Scientist: An arginine on one of the target's helices meets all three binding loops of our starting nanobody. The target is the cytoplasmic chaperone TorD from Sphingomonas, possibly just one domain of it.

Target sequence: MEQLSPTDALREAISRVGSQSAMGRLVGVTQAAVWGWLKLNKPLPAEHVLLVERETGIPKEVLRPDIYPDDSATPRASLEPAR

Starting nanobody: DVQLVESGGGLVQPGGSLRLSCAASGDKLENLVNGWYRQAPGKQRELVATILISGVGEYADSVKGRFTISRDNAKNTVYLQMNSLRPEDTAVYYCNAFPAKSRRMFYDYWGQGTLVTVSS

Here is the predicted structure of the unmutated complex.
Amino acid sequence: MEQLSPTDALREAISRVGSQSAMGRLVGVTQAAVWGWLKLNKPLPAEHVLLVERETGIPKEVLRPDIYPDDSATPRASLEPAR
Amino acid sequence: DVQLVESGGGLVQPGGSLRLSCAASGDKLENLVNGWYRQAPGKQRELVATILISGVGEYADSVKGRFTISRDNAKNTVYLQMNSLRPEDTAVYYCNAFPAKSRRMFYDYWGQGTLVTVSS
Repeated sequence: MEQLSPTDALREAISRVGSQSAMGRLVGVTQAAVWGWLKLNKPLPAEHVLLVERETGIPKEVLRPDIYPDDSATPRASLEPAR
Repeated sequence: DVQLVESGGGLVQPGGSLRLSCAASGDKLENLVNGWYRQAPGKQRELVATILISGVGEYADSVKGRFTISRDNAKNTVYLQMNSLRPEDTAVYYCNAFPAKSRRMFYDYWGQGTLVTVSS
């Protein structure tokens, strides 16, 4: 499988949840807001990342690599909460 | 890898009910998003219902109020309860599972399908 862009990760998350309306219900926004993210090629907004990771299984490092960098070396930080 | 086996399909009259089962091995379904899809002859596969990792269900508009998705973690099985069946529900029904914590997001697991026929 190929690496996802943050916008492609958002599209995959919406697909797993079922629809733009279902994503809106999950994260507490309107369907129009979800559509707007896709129209503007935006990634998932930061405030929703941890919830969407929990519900869809898509890693936060894929949804927002600019906020959650990939710790491929799995240092001690992967066992501690981010500050 | 996850292996998925659907069962419970069959012939049923309009207005009838069926419960489909999707038994999994190789991983725990409680850690994955699962869905039911269907494909009628000559049509594209369409989403019927999805169940999120927490257990929240979401449904296609065409089945809301008639179908219920659920998961039994002890049996590692996902169910689709189908009530008030209509001829247009006739299709092969497939379950799927999306891998959890995978950097390779596009790799899904699918069962072989179970046929549901709604006809007099």

Colleague: That is target R16, numbering sequentially along each chain rather than by an antibody scheme. Every structure and binding change here is computed, not measured. Each trial mutates the parent sequence, meaning the best binder so far.

Scientist: What's the verdict on E58N/R104Y?

Colleague: Favourable: predicted binding improves, and both mutations enter the parent sequence. In CDR2, E58 forms a salt bridge with target R25; N58 hydrogen-bonds to it instead, and also to the backbone of target V17. In CDR3, R104 only grazes target M1, whereas Y104 rests against target M1 and Q3. Either mutation could be responsible.

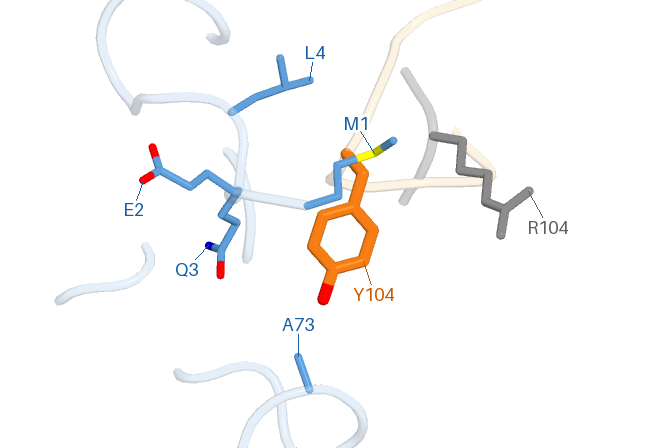
R104Y near target M1, Q3 and L4, with the old binder overlaid on the new pose, the old side chain gray, the new one orange and target residues blue. Only one of the repeated predictions is pictured each time, with dashes for its possible hydrogen bonds; the text counts only contacts that most of the models share.

Scientist: Could you help me understand how F98G/R103G affects recognition of the target?

Colleague: Predicted recognition looks essentially the same, so the parent sequence stays. These CDR3 glycines give up F98's packing against target R16 and R103's salt bridge with target D70. The binder repositions, and new contacts, including its P99 against target R16, may compensate.

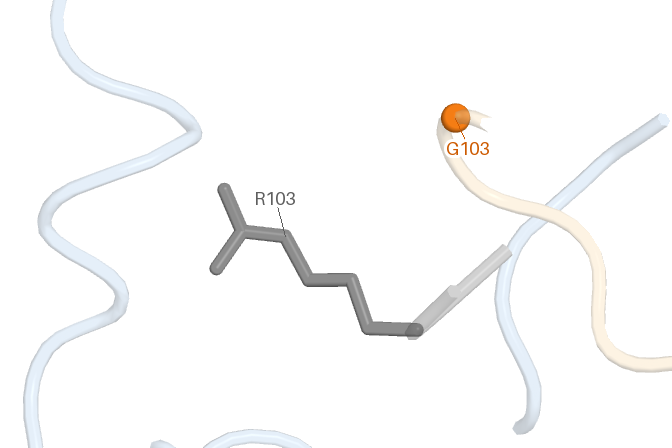
R103G, with the old binder overlaid on the new pose and no target residue close enough to draw.

Scientist: Does T50A/I53P reduce the binder's affinity?

Colleague: Yes, predicted affinity falls sharply, and no reliable pose emerges. In CDR2, T50 hydrogen-bonds to the backbone of target R16 and V17, while I53 pairs backbone to backbone with target E55. Alanine lacks the hydroxyl and proline the backbone NH, so both anchors may be compromised.

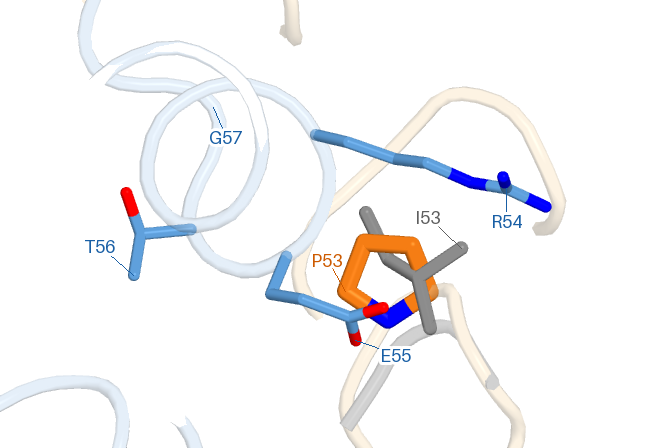
I53P beside target R54, E55, T56 and G57.

Scientist: Which direction does binding move with A100F?

Colleague: Downward, in the prediction. A100 in CDR3 only brushes the target, while phenylalanine lies against target G57, I58, P59 and V62. That largely nonpolar patch looks suitable for a ring, so the contacts don't explain the decline.

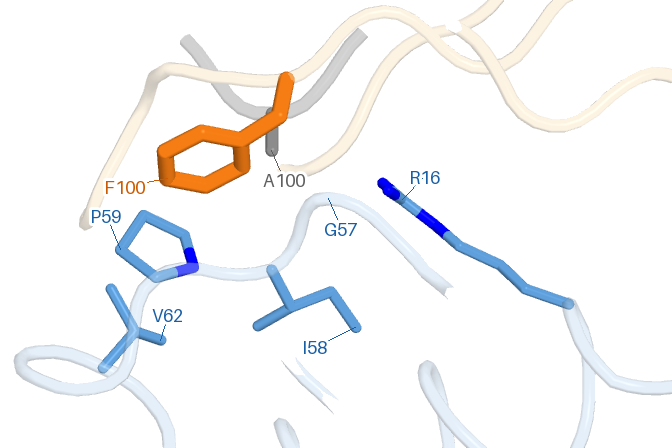
A100F among target R16, G57, I58, P59 and V62.

Scientist: What's the verdict on I53L?

Colleague: Unfavourable, with weaker predicted binding. Leucine keeps the backbone bond to target E55 but loses isoleucine's contact with target T56, and binder N58 lets go of target R25. The different branching may fit less snugly in this parent sequence.

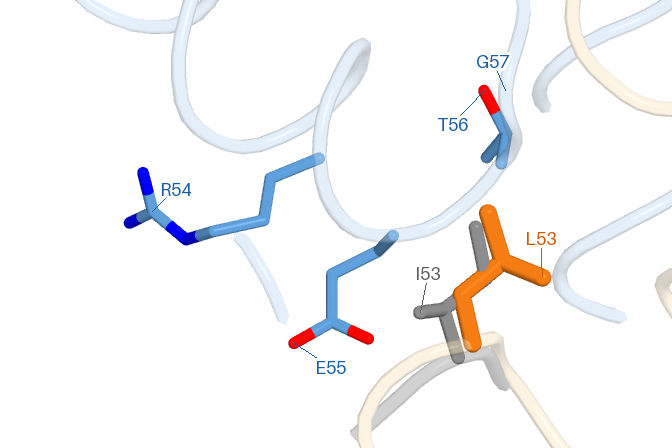
I53L beside target R54, E55, T56 and G57.

Scientist: I wonder how L52H/I53A affects recognition.

Colleague: Predicted recognition suffers badly, with no trustworthy pose. Binder L52 normally nestles against target V17, L26 and E55. A polar histidine probably suits that mostly greasy spot poorly, while alanine removes most of I53's packing surface, but their effects can't be separated.

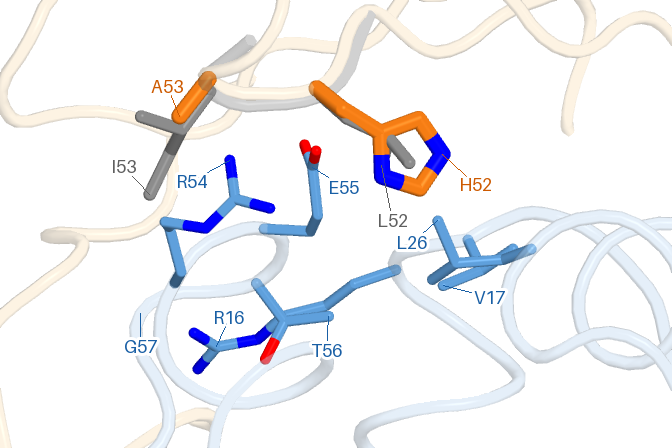
L52H/I53A overlaid on the earlier pose, near target V17, L26, E55 and T56.

Scientist: Does I53V/F106L reduce affinity?

Colleague: Yes, greatly, according to the model. Valine holds target E55 but loses target T56. In CDR3, F106 spans target L4, A9, E12 and I58, whereas leucine reaches only L4 and E12. Shrinking both side chains plausibly leaves too little nonpolar contact.

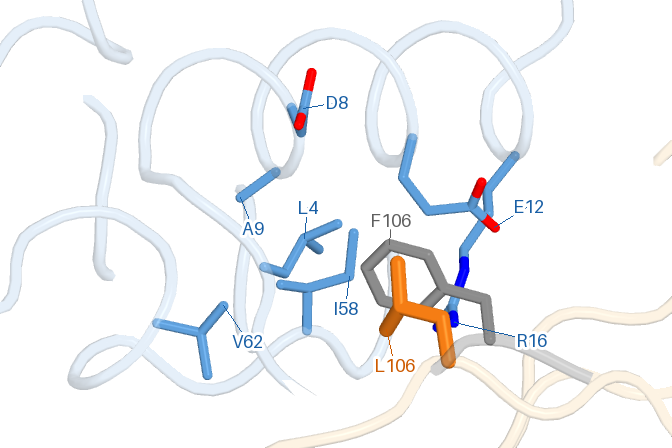
F106L near target L4, A9, E12 and I58.

Scientist: Which way does binding move with P99W?

Colleague: Nowhere; the prediction stays flat. P99 in CDR3 skims target R16, and tryptophan finds no lasting contact. The pose adjusts so that binder Y37 and N96 hydrogen-bond to target R16, while binder F106 leaves target E12 and I58. Those gains and losses may cancel.

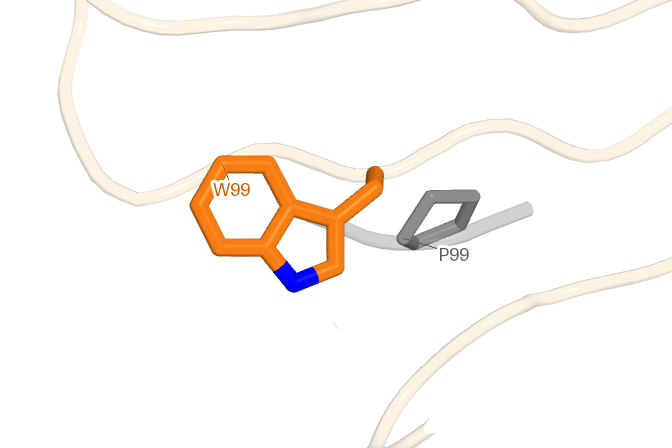
P99W, with no target residue close enough to draw.

Scientist: And the verdict on I53L/A100F/R103G?

Colleague: Strongly unfavourable for predicted binding. L53 keeps target E55 but not T56, F100 touches only target G57, and G103 forfeits the salt bridge to target D70. The ring seems to offer little in return for those losses.

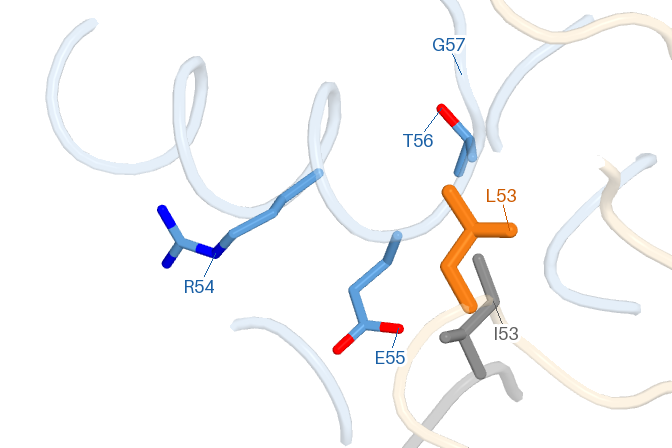
I53L, one of this trial's mutations, beside target E55 and T56.

Scientist: Help me understand the effect of I53R/S54R/Y104S on recognition.

Colleague: Modelled recognition suffers severely, and the binder finds no convincing placement. Arginines might seem attractive beside target E55, but binder I53 and S54 already hold it through close hydrogen bonds that bulky charged residues could disrupt. Y104S also removes the ring lying against target M1 and Q3.

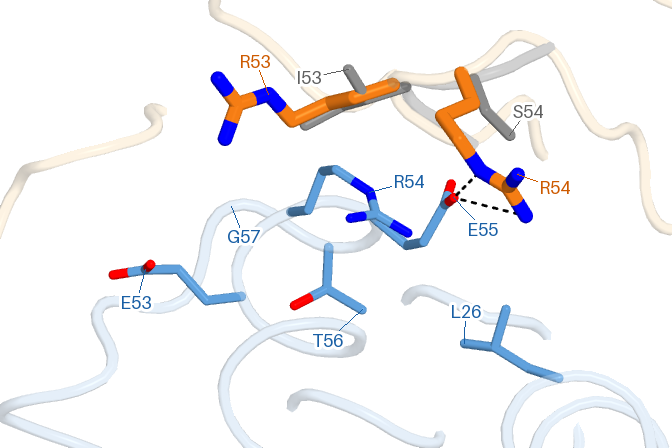
I53R/S54R near target L26, E53, R54, E55 and T56.

Scientist: Does P99V reduce affinity?

Colleague: No, it raises predicted affinity and joins the parent sequence. Valine doesn't even keep proline's faint touch on target R16. However, binder D108 gains a salt bridge with that arginine and binder F98 reaches target I58, although Y104 leaves target M1. Valine probably lets CDR3 settle differently, something tryptophan doesn't achieve in the same way.

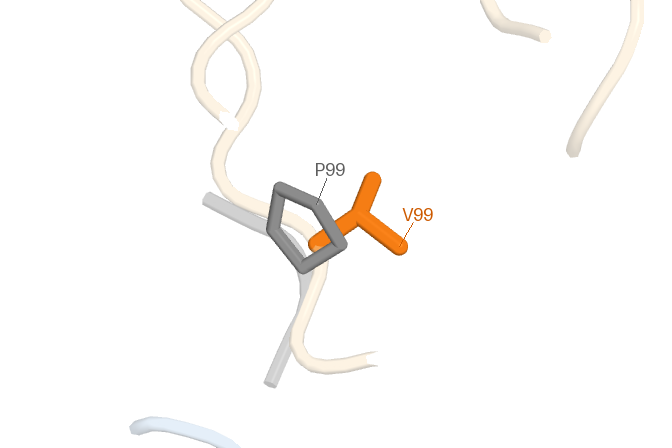
P99V, with no target residue near enough to show.

Scientist: Which direction does binding go with R103E?

Colleague: It stays level in the prediction, so R103 remains. The salt bridge to target D70 disappears, and glutamate only grazes target M1, Q3 and V62. Tolerating a charge reversal suggests that this bridge contributes little.

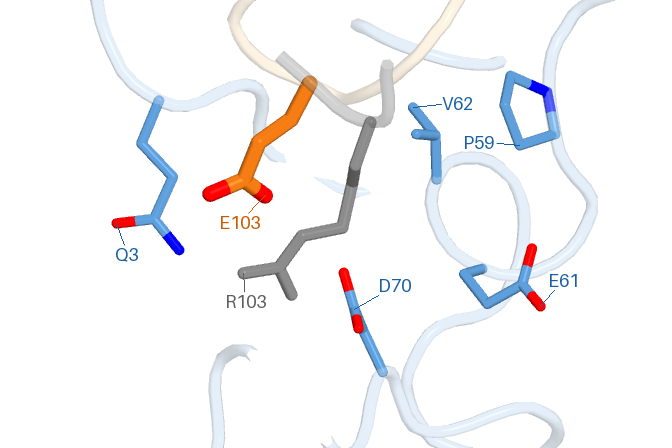
R103E near target Q3, E61, V62 and D70.

Scientist: What's the verdict on A100F/Y107L?

Colleague: Neutral. Predicted binding is unchanged, and neither is kept. F100 lies against target I58 and P59, going beyond alanine's light touch, while CDR3 position 107 stays clear of the target either way. The earlier penalty for A100F is absent, but V99 and L107 are both new since then.

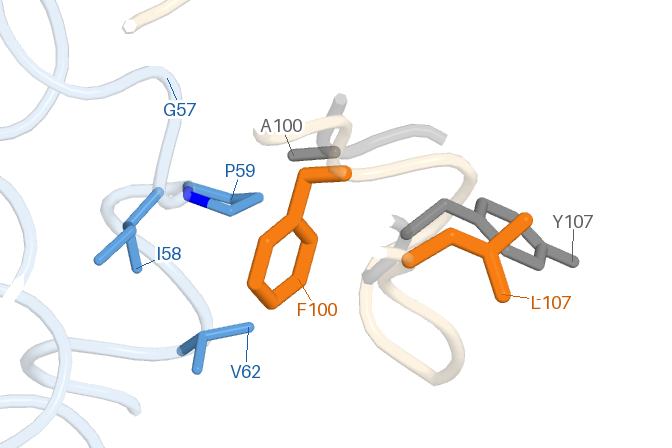
A100F/Y107L with target G57, I58, P59 and V62.

Scientist: I wonder what I53L does to recognition with V99 in place.

Colleague: Recognition again suffers in the model. Leucine retains target E55 and loses target T56. The binder also shifts, with its R103 trading the salt bridge to target D70 for a backbone bond to target L4. The lost T56 contact is common to both lone leucine substitutions.

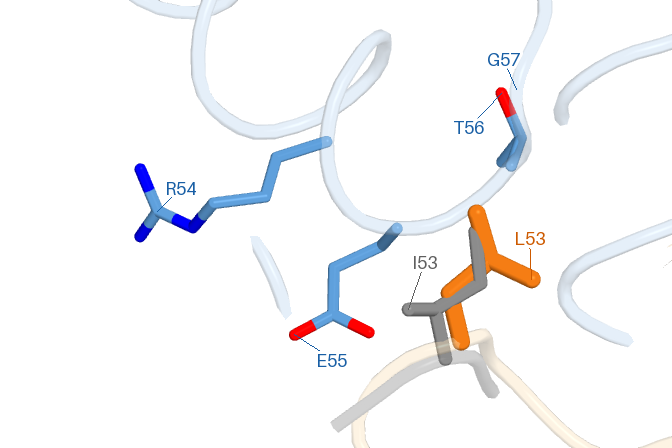
I53L next to target R54, E55, T56 and G57.

Scientist: Does N58H/F98T/R103M reduce affinity?

Colleague: Yes, the predicted drop is large, with no dependable pose. The mutations replace N58's amide, bonded to target V17 and R25, F98's ring against target R16 and I58, and R103's charge beside target D70. Earlier tolerance at 98 and 103 casts suspicion on the histidine, but nothing isolates it.

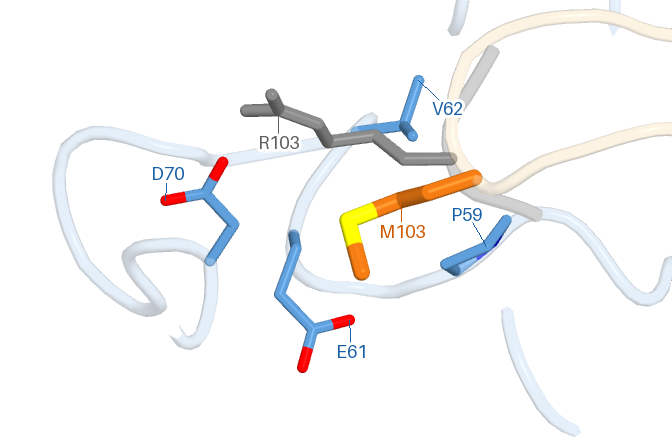
R103M near target P59, E61, V62 and D70.

Scientist: Where does binding move with I53M/F98W/S102A?

Colleague: Steeply downward, by prediction. Methionine keeps target E55 and T56 and adds G57. Tryptophan keeps target R16 and I58 and hydrogen-bonds to target E12, which binder F106 leaves. In CDR3, A102 loses only serine's faint contact with target P59. These contacts don't account for so large a fall.

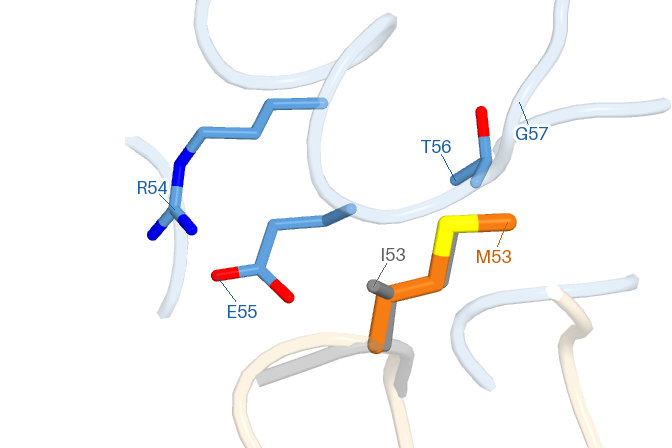
I53M beside target R54, E55, T56 and G57.

Scientist: What's the verdict on F98E/R103V/F106N?

Colleague: Very unfavourable, with much weaker predicted binding. E98 still touches target R16 but brings negative charge close to target E12. V103 loses target D70, and N106 abandons F106's contacts with target L4, E12, I58, P59 and V62. Binder D108 also loses its salt bridge. Repulsion and lost nonpolar packing probably both contribute.

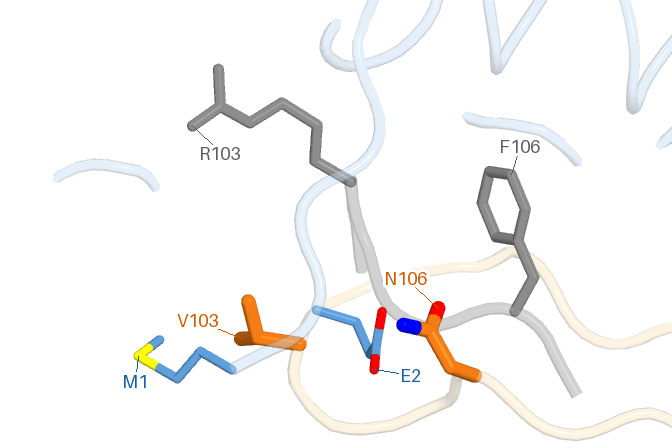
R103V/F106N near target M1 and E2, with the old binder overlaid on the new pose.

Scientist: Could you explain how L32Y/I53L/A100F affects recognition?

Colleague: Predicted recognition improves, and all three enter the parent sequence. F100 covers target I58, P59 and V62, which alanine at most grazes. L53 keeps target E55 without T56, and CDR1 position 32 makes no persistent contact before or after. I53L and A100F each weaken predicted binding alone in earlier backgrounds, so tyrosine may help indirectly, but only the combination earns credit.

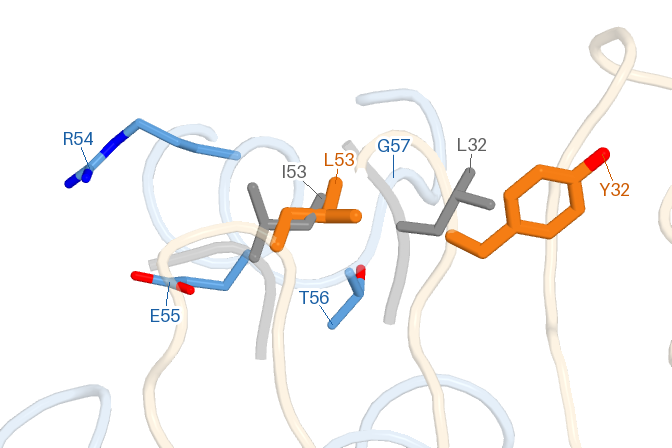
I53L and L32Y, with target R54, E55, T56 and G57.

Scientist: Does F100N reduce affinity?

Colleague: Yes, the model expects it to, so F100 stays. Asparagine hydrogen-bonds to target R16 and the backbone of target G57, but gives up the ring's contacts with target I58, P59 and V62. The pose moves, and binder D108 loses its salt bridge to target R16. In this background, the new polar bonds apparently don't repay those losses.

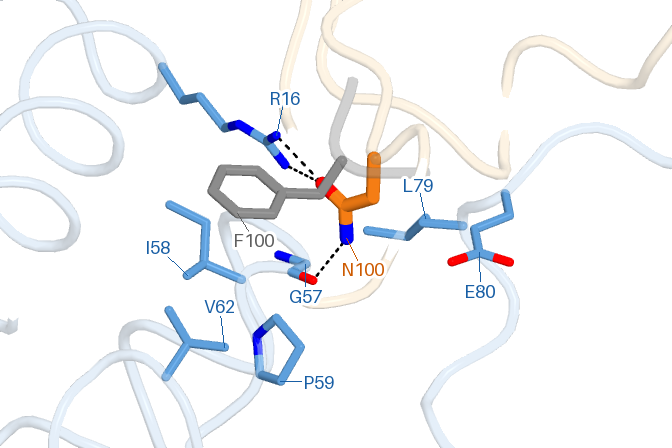
F100N near target R16, G57, I58, P59 and V62.

Scientist: Which design comes out best overall?

Colleague: The one carrying L32Y/I53L/E58N/P99V/A100F/R104Y. Its modelled interface is confident, and its predicted binding is far better than at the start.

Final nanobody: DVQLVESGGGLVQPGGSLRLSCAASGDKLENYVNGWYRQAPGKQRELVATILLSGVGNYADSVKGRFTISRDNAKNTVYLQMNSLRPEDTAVYYCNAFVFKSRYMFYDYWGQGTLVTVSS

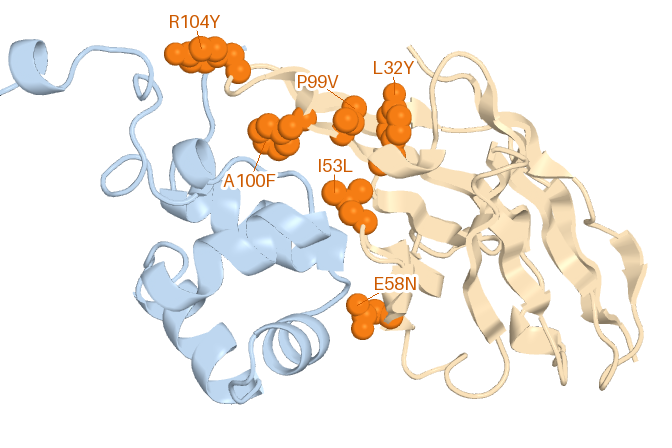
The final complex, with the target pale blue, the binder pale orange and side chains that differ from the start as orange spheres.

Scientist: So what does this target want from a binder?

Colleague: The predictions favour a CDR2 that combines small polar side chains with aliphatic ones. Binder T50 and N58 hydrogen-bond to the backbone of target R16 and V17, L52 sits against target V17 and L26, and positions 53 and 54 grip target E55. Position 53 prefers isoleucine, with leucine succeeding only alongside Y32 and F100.

In CDR3, they favour aromatic rings: F98 against target R16 and I58, F106 against target L4, Y104 by target Q3 and, in the right background, F100 over target I58, P59 and V62. V99 appears to help D108 pair with target R16, whereas R103's charge looks dispensable.

They disfavour combinations that put proline, alanine or arginine at binder position 53, histidine at 52 or 58, or an acid near target E12, as well as those that shrink F106. Extra contacts alone are no guarantee of better predicted binding.